Student: The target is competence protein ComJ from Stenotrophomonas.

Target sequence: MSIVEMNIHISYAQLCVFSSNLDHPFNQWSERHVSQGFSWRDCSVSFRTLLEEGRCVVRAYVDEPIPSLGVDVVRAFKVPFVTTDGHIEIGSVIDTVPLQLAPGDYVLQVELLWASPDIQQANVRLNKGAGQLDILRADGSIERDGALDAVAVAAL

Starting minibinder: MTLEELKEEVERLLAEGRFKEAYEVLVEAAKENPEVARFVAKIGGAVGLVPVEKLRRDFREFFREILQ

Folding the sequences together gives this model.
């Protein structure tokens, strides 16, 4: 049970969560990944952020109770996430912060919102358990209708 | 391939709108060139997501820096 706050500079329009032990931790983006708002595989996921570049305050919640989504949340997603050794990274494609978890299967819930007009906030909630891909809240840039693409190919 | 030859091939592919192929050419070159490897690691997850014009500018800037 812990809450960790990080300051991340977003570049290339994405926030990434991945296992530290991956040789190629980032994912290719298909048109469907872009429209659904994320590109996911079991040890690595990236989420389209509200800004292409800029400051983001990340709050990581590890095994904390998950409240109902606040009205200020702009986008929210839920995906399974697996870590075999508990070492994960959160950040942009080259600016990441490590986080230590107990190894295992997690449900990752990401909530994107504005901390201020020029600063994004991302709540990154990691809870032991199983789950499925889901779009919990979509703005106008995210297409909720249709099947979710659950297959990302590693970017080399 | 020399860095000049690499630049020419990547710029040709970018001009043709073939950004995934340009990225793949850079991935192959990265095996023998650490500066290319650092660039590839930076932009590998951006192909398909960010505007094509931004990627074109970033590729151009990369070659400007390493050929000086």
């Amino acid at each position: 049970m812990s809450i960790v706050e990080m300051n991340i500079h977003i570049s290339y329009a994405q926030l990434c969560v991945f296992s530290s032990n991956l040789d190629h931790p980032f994912n290719q983006w298909s048109e469907r990944h872009v429209s659904q708002g994320f590109s996911w595989r079991d040890c690595s996921v990236s989420f389209r952020t509200l800004l292409e570049e800029g400051r983001c305050v990340v709050r990581a919640y590890v095994d904390e109770p998950i409240p109902s989504l606040g009205v200020d949340v702009v986008r929210a997603f839920k995906v399974p996430f697996v870590t075999t050794d508990g070492h994960i990274e959160i950040g942009s494609v080259i600016d990441t912060v490590p986080l230590q978890l107990a190894p295992g299967d997690y449900v990752l819930q990401v909530e994107l919102l504005w901390a201020s007009p020029d600063i994004q906030q991302a709540n990154v909630r990691l809870n032991k358990g199983a789950g499925q891909l889901d779009i919990l809240r979509a703005d106008g840039s995210i297409e909720r209708d249709g099947a979710l693409d659950a297959v990302a190919v590693a970017a080399l | 391939m020399t860095l000049e030859e690499l630049k020419e091939e990547v710029e040709r592919l970018l001009a043709e709108g073939r950004f995934k192929e340009a990225y793949e050419v850079l991935v192959e070159a990265a095996k023998e060139n650490p500066e290319v490897a650092r660039f590839v690691a930076k932009i590998g997850g951006a192909v398909g997501l960010v505007p094509v014009e931004k990627l074109r500018r970033d590729f151009r800037e990369f070659f400007r820096e390493i050929l000086q």

All structures and binding outcomes here come from computer prediction, with nothing measured experimentally.

What does P51L do to the binder?

Tutor: It is predicted to weaken binding greatly. P51 lies in the loop between the binder's third and fourth helices and rests against the target's E52. With leucine, the model finds no reliable docking arrangement. Proline restricts the backbone, so it may be holding this loop in shape. The starting design remains the incumbent, our best so far.

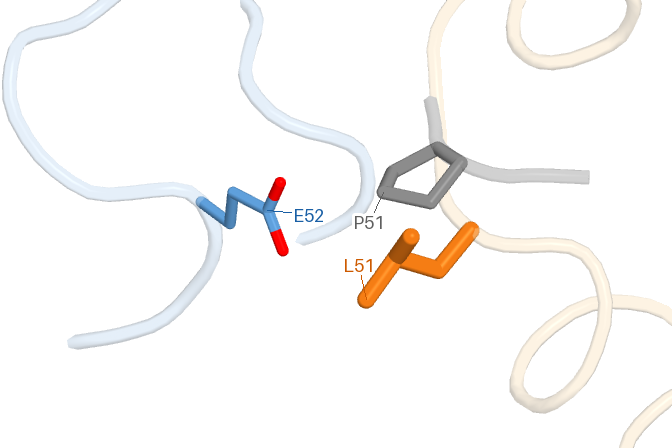
P51L beside target E52, with the old side chain gray, the new one orange and target residues blue. Throughout, dashed lines are the polar contacts of just the one model drawn; the text follows the consensus of the predictions, so the two can differ.

Student: How about Y23K together with P51A?

Tutor: That mutant is a poorer predicted binder. Y23, in the second helix, only grazes the target's A155 and L156, and the mutant cannot be placed with confidence. Losing the proline again could contribute, but the effects of the two mutations can't be separated.

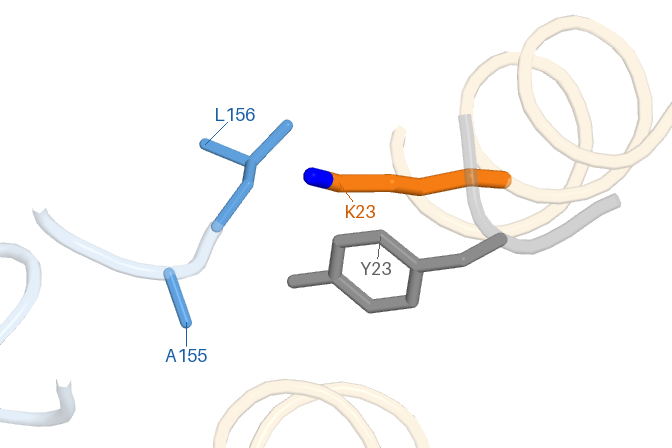
Y23K near target A155 and L156.

Student: And A41R with K42R?

Tutor: The pair is predicted to strengthen binding. Both sit in the third helix. A41 hardly reaches the target's F26, whereas R41 lies against P25 and F26. R42 keeps the lysine's contacts with target Y12 and I94, while binder I43 loses its packing on Y12. Longer reach at 41 may help, though neither mutation is tested alone. This mutant becomes the incumbent.

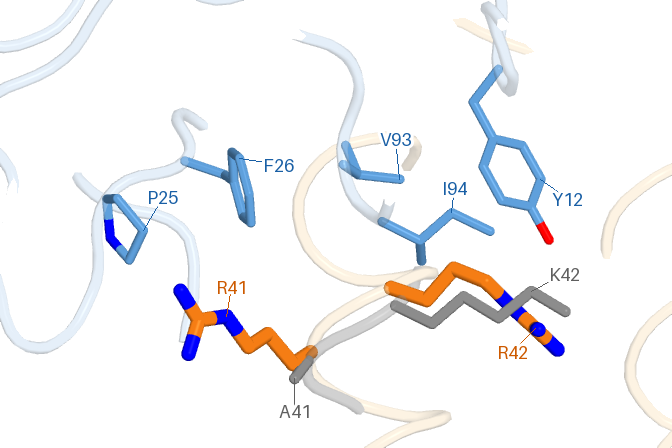
A41R and K42R with target Y12, P25, F26, V93 and I94.

Student: What happens with L49Y?

Tutor: The calculation strongly disfavors it. Binder L49, in the loop, nestles among the target's A13, Q14, W29 and R48. Tyrosine leaves no dependable bound arrangement, probably because its rigid ring and polar tip don't fit a site that suits leucine.

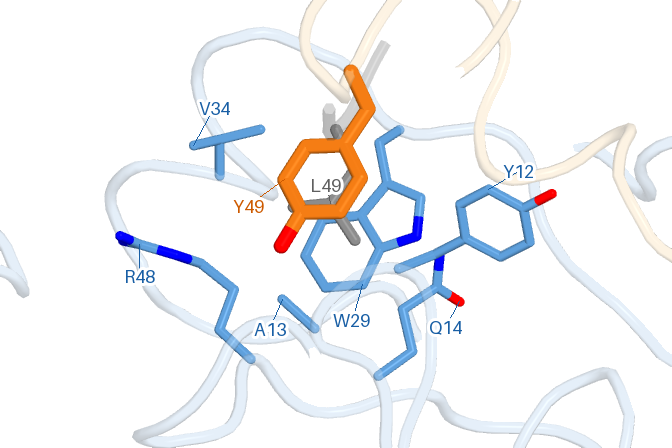
L49Y among target Y12, A13, Q14, W29, V34 and R48.

Student: What about R41M?

Tutor: Predicted binding is about the same, so R41 stays. Methionine keeps the contact with target F26 but gives up P25. This suggests that a long side chain reaching the ring matters more here than a positive charge.

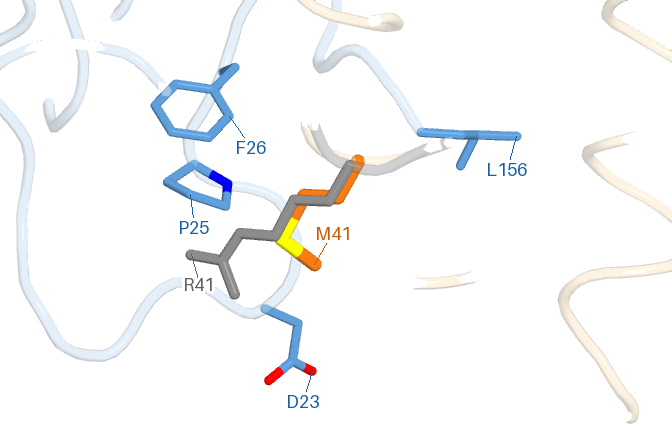
R41M with target D23, P25, F26 and L156.

Student: How does I43E fare?

Tutor: It is expected to reduce affinity. In the incumbent, this third-helix isoleucine only brushes target Y12, yet glutamate makes the docking uncertain. A charge may be costly beside that ring, or may disturb the binder's own packing.

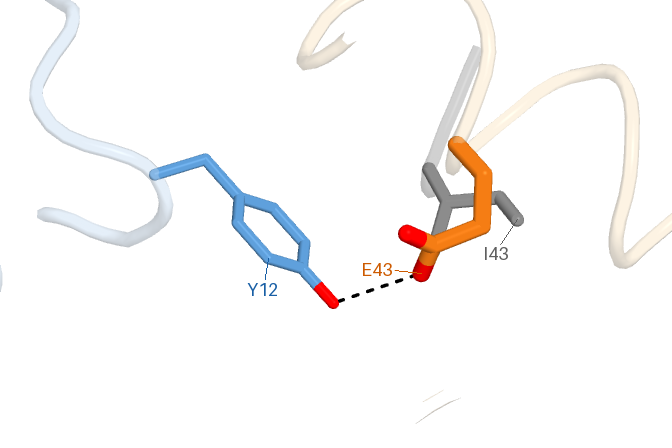
I43E beside target Y12.

Student: And G45M?

Tutor: That is a far poorer predicted binder. The backbone of loop residue G45 hydrogen bonds to target Q14 and W29, and methionine yields no convincing placement. Such a close approach probably leaves little room for a side chain, and the turn may need glycine's freedom.

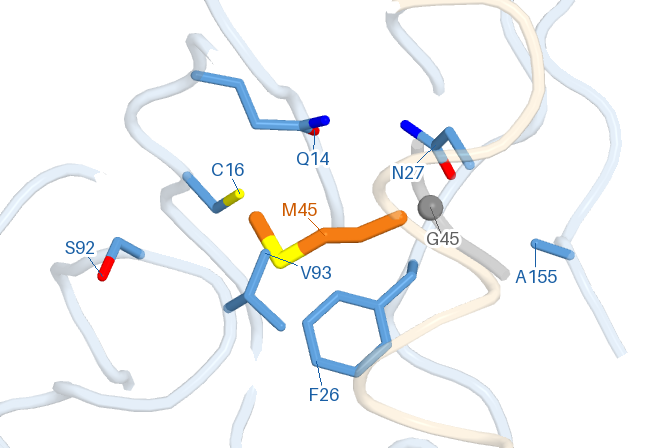
G45M with target Q14, C16, F26, N27, S92, V93 and A155.

Student: What does G48P do?

Tutor: It is favored by the calculation and becomes the incumbent. Binder G48, in the same loop, skims the target's W29 and V34, while proline packs against W29. The binder's other contacts shift: G44 takes over the backbone hydrogen bond to Q14, G45 loses its bonds to Q14 and W29, L49 trades Q14 for V34, and I43 regains Y12. Proline plausibly both stiffens the loop and offers tryptophan a nonpolar surface.

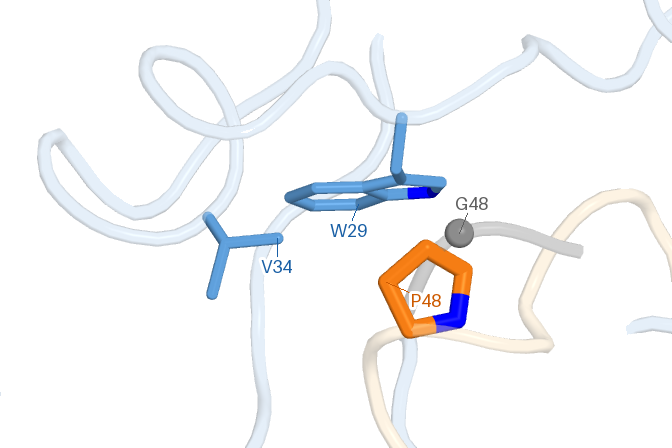
G48P near target W29 and V34.

Student: How about A46S?

Tutor: Predicted binding weakens sharply. Loop residue A46 packs against target Y12. Serine keeps that contact and adds hydrogen bonds to Q14 and the Y12 backbone, so the contacts alone don't explain the loss. Perhaps the spot is too cramped, or the new bonds don't repay the cost of taking a hydroxyl out of water.

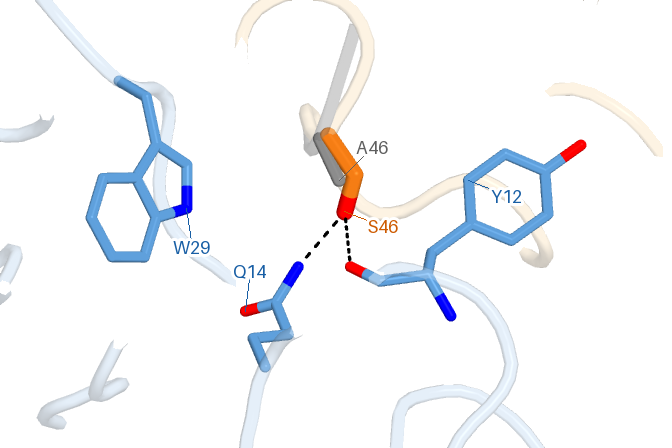
A46S with target Y12, Q14 and W29.

Student: And P48A?

Tutor: Alanine is disfavored relative to the incumbent's proline. Like the original glycine, it makes only glancing contact with target W29 and V34. That supports the idea that proline's ring contributes through packing, rigidity or both.

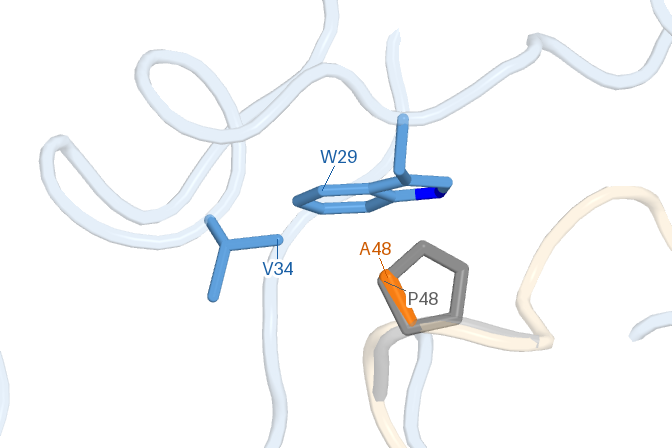
P48A near target W29 and V34.

Student: What happens with A46G?

Tutor: This is expected to enhance affinity, giving a new incumbent. Glycine makes only faint contact with target Y12 and Q14, but binder L55 now packs on Y12, and L49 recovers Q14 while leaving V34. With glycine ahead of alanine and serine well behind, I infer that the loop settles best without a side chain here.

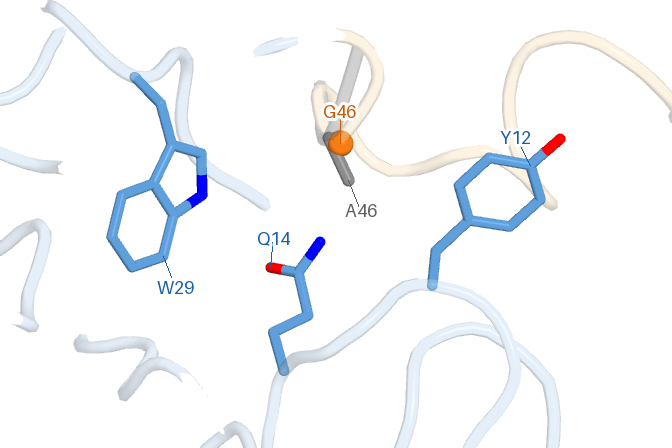
A46G with target Y12, Q14 and W29.

Student: What about E32S?

Tutor: It leaves predicted binding essentially unchanged and isn't kept. Neither glutamate nor serine at this position in the second helix makes lasting contact with the target.

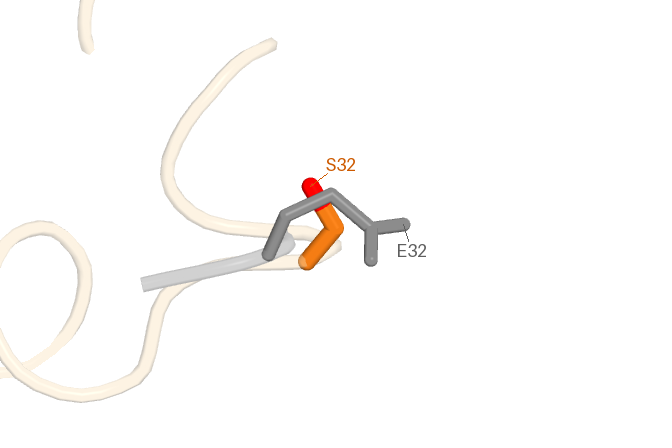
E32S, with no target residue near enough to draw.

Student: How does I43L compare?

Tutor: The calculation rates it about level with the incumbent, which stays. Leucine packs on target Y12 as isoleucine does, and binder L49 picks up V34. Given the glutamate result, nonpolar character seems more important at 43 than exact branching.

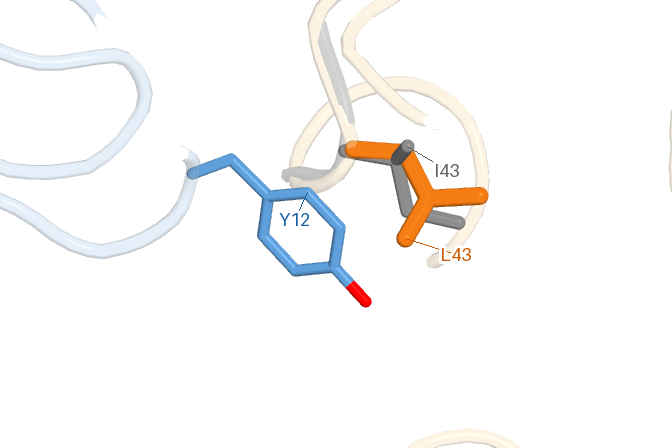
I43L beside target Y12.

Student: And L55Y?

Tutor: It is predicted to weaken binding. Both residues touch target Y12 from the fourth helix. With tyrosine, binder V47 gains target W29 and V50 gains A13, but I43 loses Y12, and R41 loses both P25 and a hydrogen bond to the D23 backbone. The larger ring may nudge the binder away from its third-helix contacts.

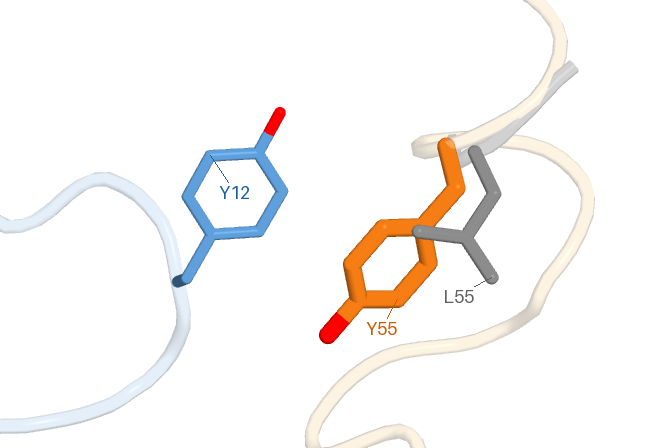
L55Y beside target Y12.

Student: What does V40Q do?

Tutor: A large drop in affinity is expected. V40, in the third helix, is just within reach of the target's terminal L156. Glutamine packs against that residue and hydrogen bonds to its backbone, while binder K54 loses its packing on target E53. Those changes hardly explain so large a loss; possibly the binder's own fold needs a nonpolar residue here.

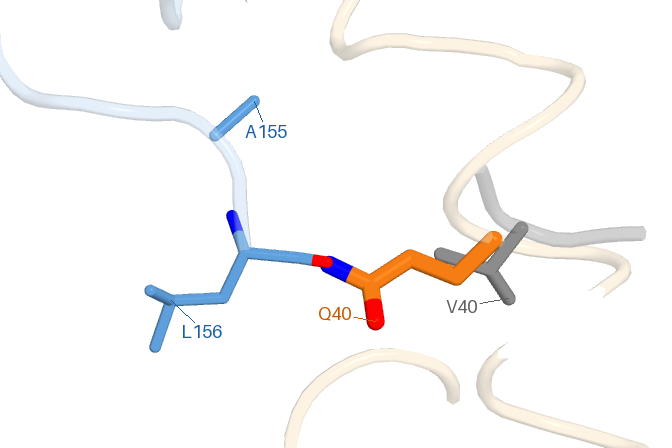
V40Q near target A155 and L156.

Student: How about F19K, E32S and F63M together?

Tutor: The combination is a better predicted binder and becomes the incumbent. Positions 19 and 32 lie in the second helix and 63 in the fourth, and none touches the target consistently before or after. Elsewhere, binder L49 gains V34, L55 loses Y12, and K54 loses a hydrogen bond to the target's S11 backbone. These shifts don't explain the gain, which may be indirect. E32S alone makes little difference, but neither of the others is isolated.

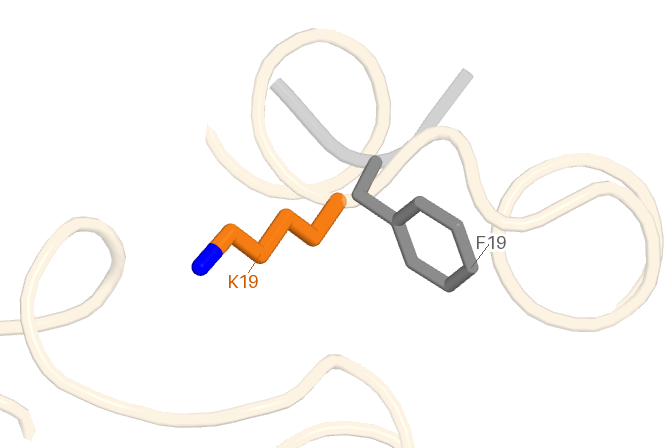
F19K, with no target residue near enough to draw.

Student: And R42E?

Tutor: Predicted affinity hardly moves, so R42 stays. Glutamate packs on target I94 as arginine does, and binder K54 regains its bond to the S11 backbone. Since reversing the charge is tolerated, the contact probably relies on the side chain's nonpolar stem.

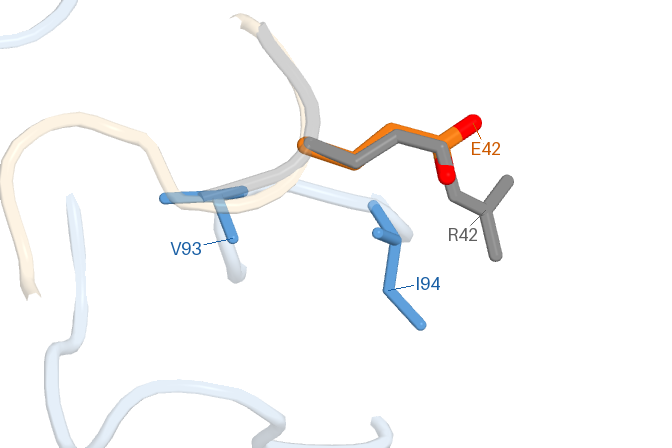
R42E near target V93 and I94.

Student: Which design comes out best overall?

Tutor: The incumbent carrying F19K, E32S, A41R, K42R, A46G, G48P and F63M. It is a far better predicted binder than the start, with a confidently modelled interface.

Final sequence: MTLEELKEEVERLLAEGRKKEAYEVLVEAAKSNPEVARFVRRIGGGVPLVPVEKLRRDFREFMREILQ

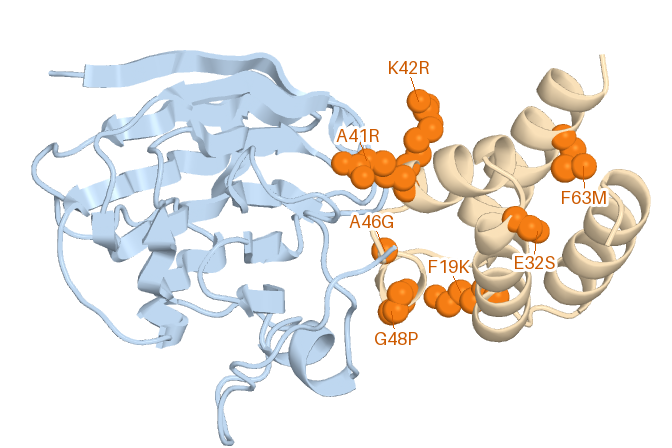
The whole final complex, with the target pale blue, the binder pale orange and side chains that differ from the start as orange spheres.

Student: So what does this target want from a binder?

Tutor: The predictions favor a closely fitting loop between the third and fourth helices. Binder G44 hydrogen bonds through its backbone to target Q14, and glycine is preferred at 45 and 46. Proline is favored at 48, against target W29, and at 51, against E52. Leucine suits 49, where it meets the target's A13, Q14, W29, V34 and R48.

Target Y12 is the other focus, surrounded by binder I43, V50, K54 and D58, with D58 supplying a hydrogen bond. Isoleucine or leucine serves at 43. Long side chains suit 41, toward target P25 and F26, and 42, against I94, and neither appears to need a positive charge. Binder K54 and R57 form modelled salt bridges with target E53, though no mutant tests them.

The calculations argue against methionine at 45, serine at 46, tyrosine at 49 or 55, leucine at 51, glutamate at 43 and glutamine at 40. Extra hydrogen bonds are no guarantee of better predicted binding here, and a compact, well-fitting loop appears to count for more.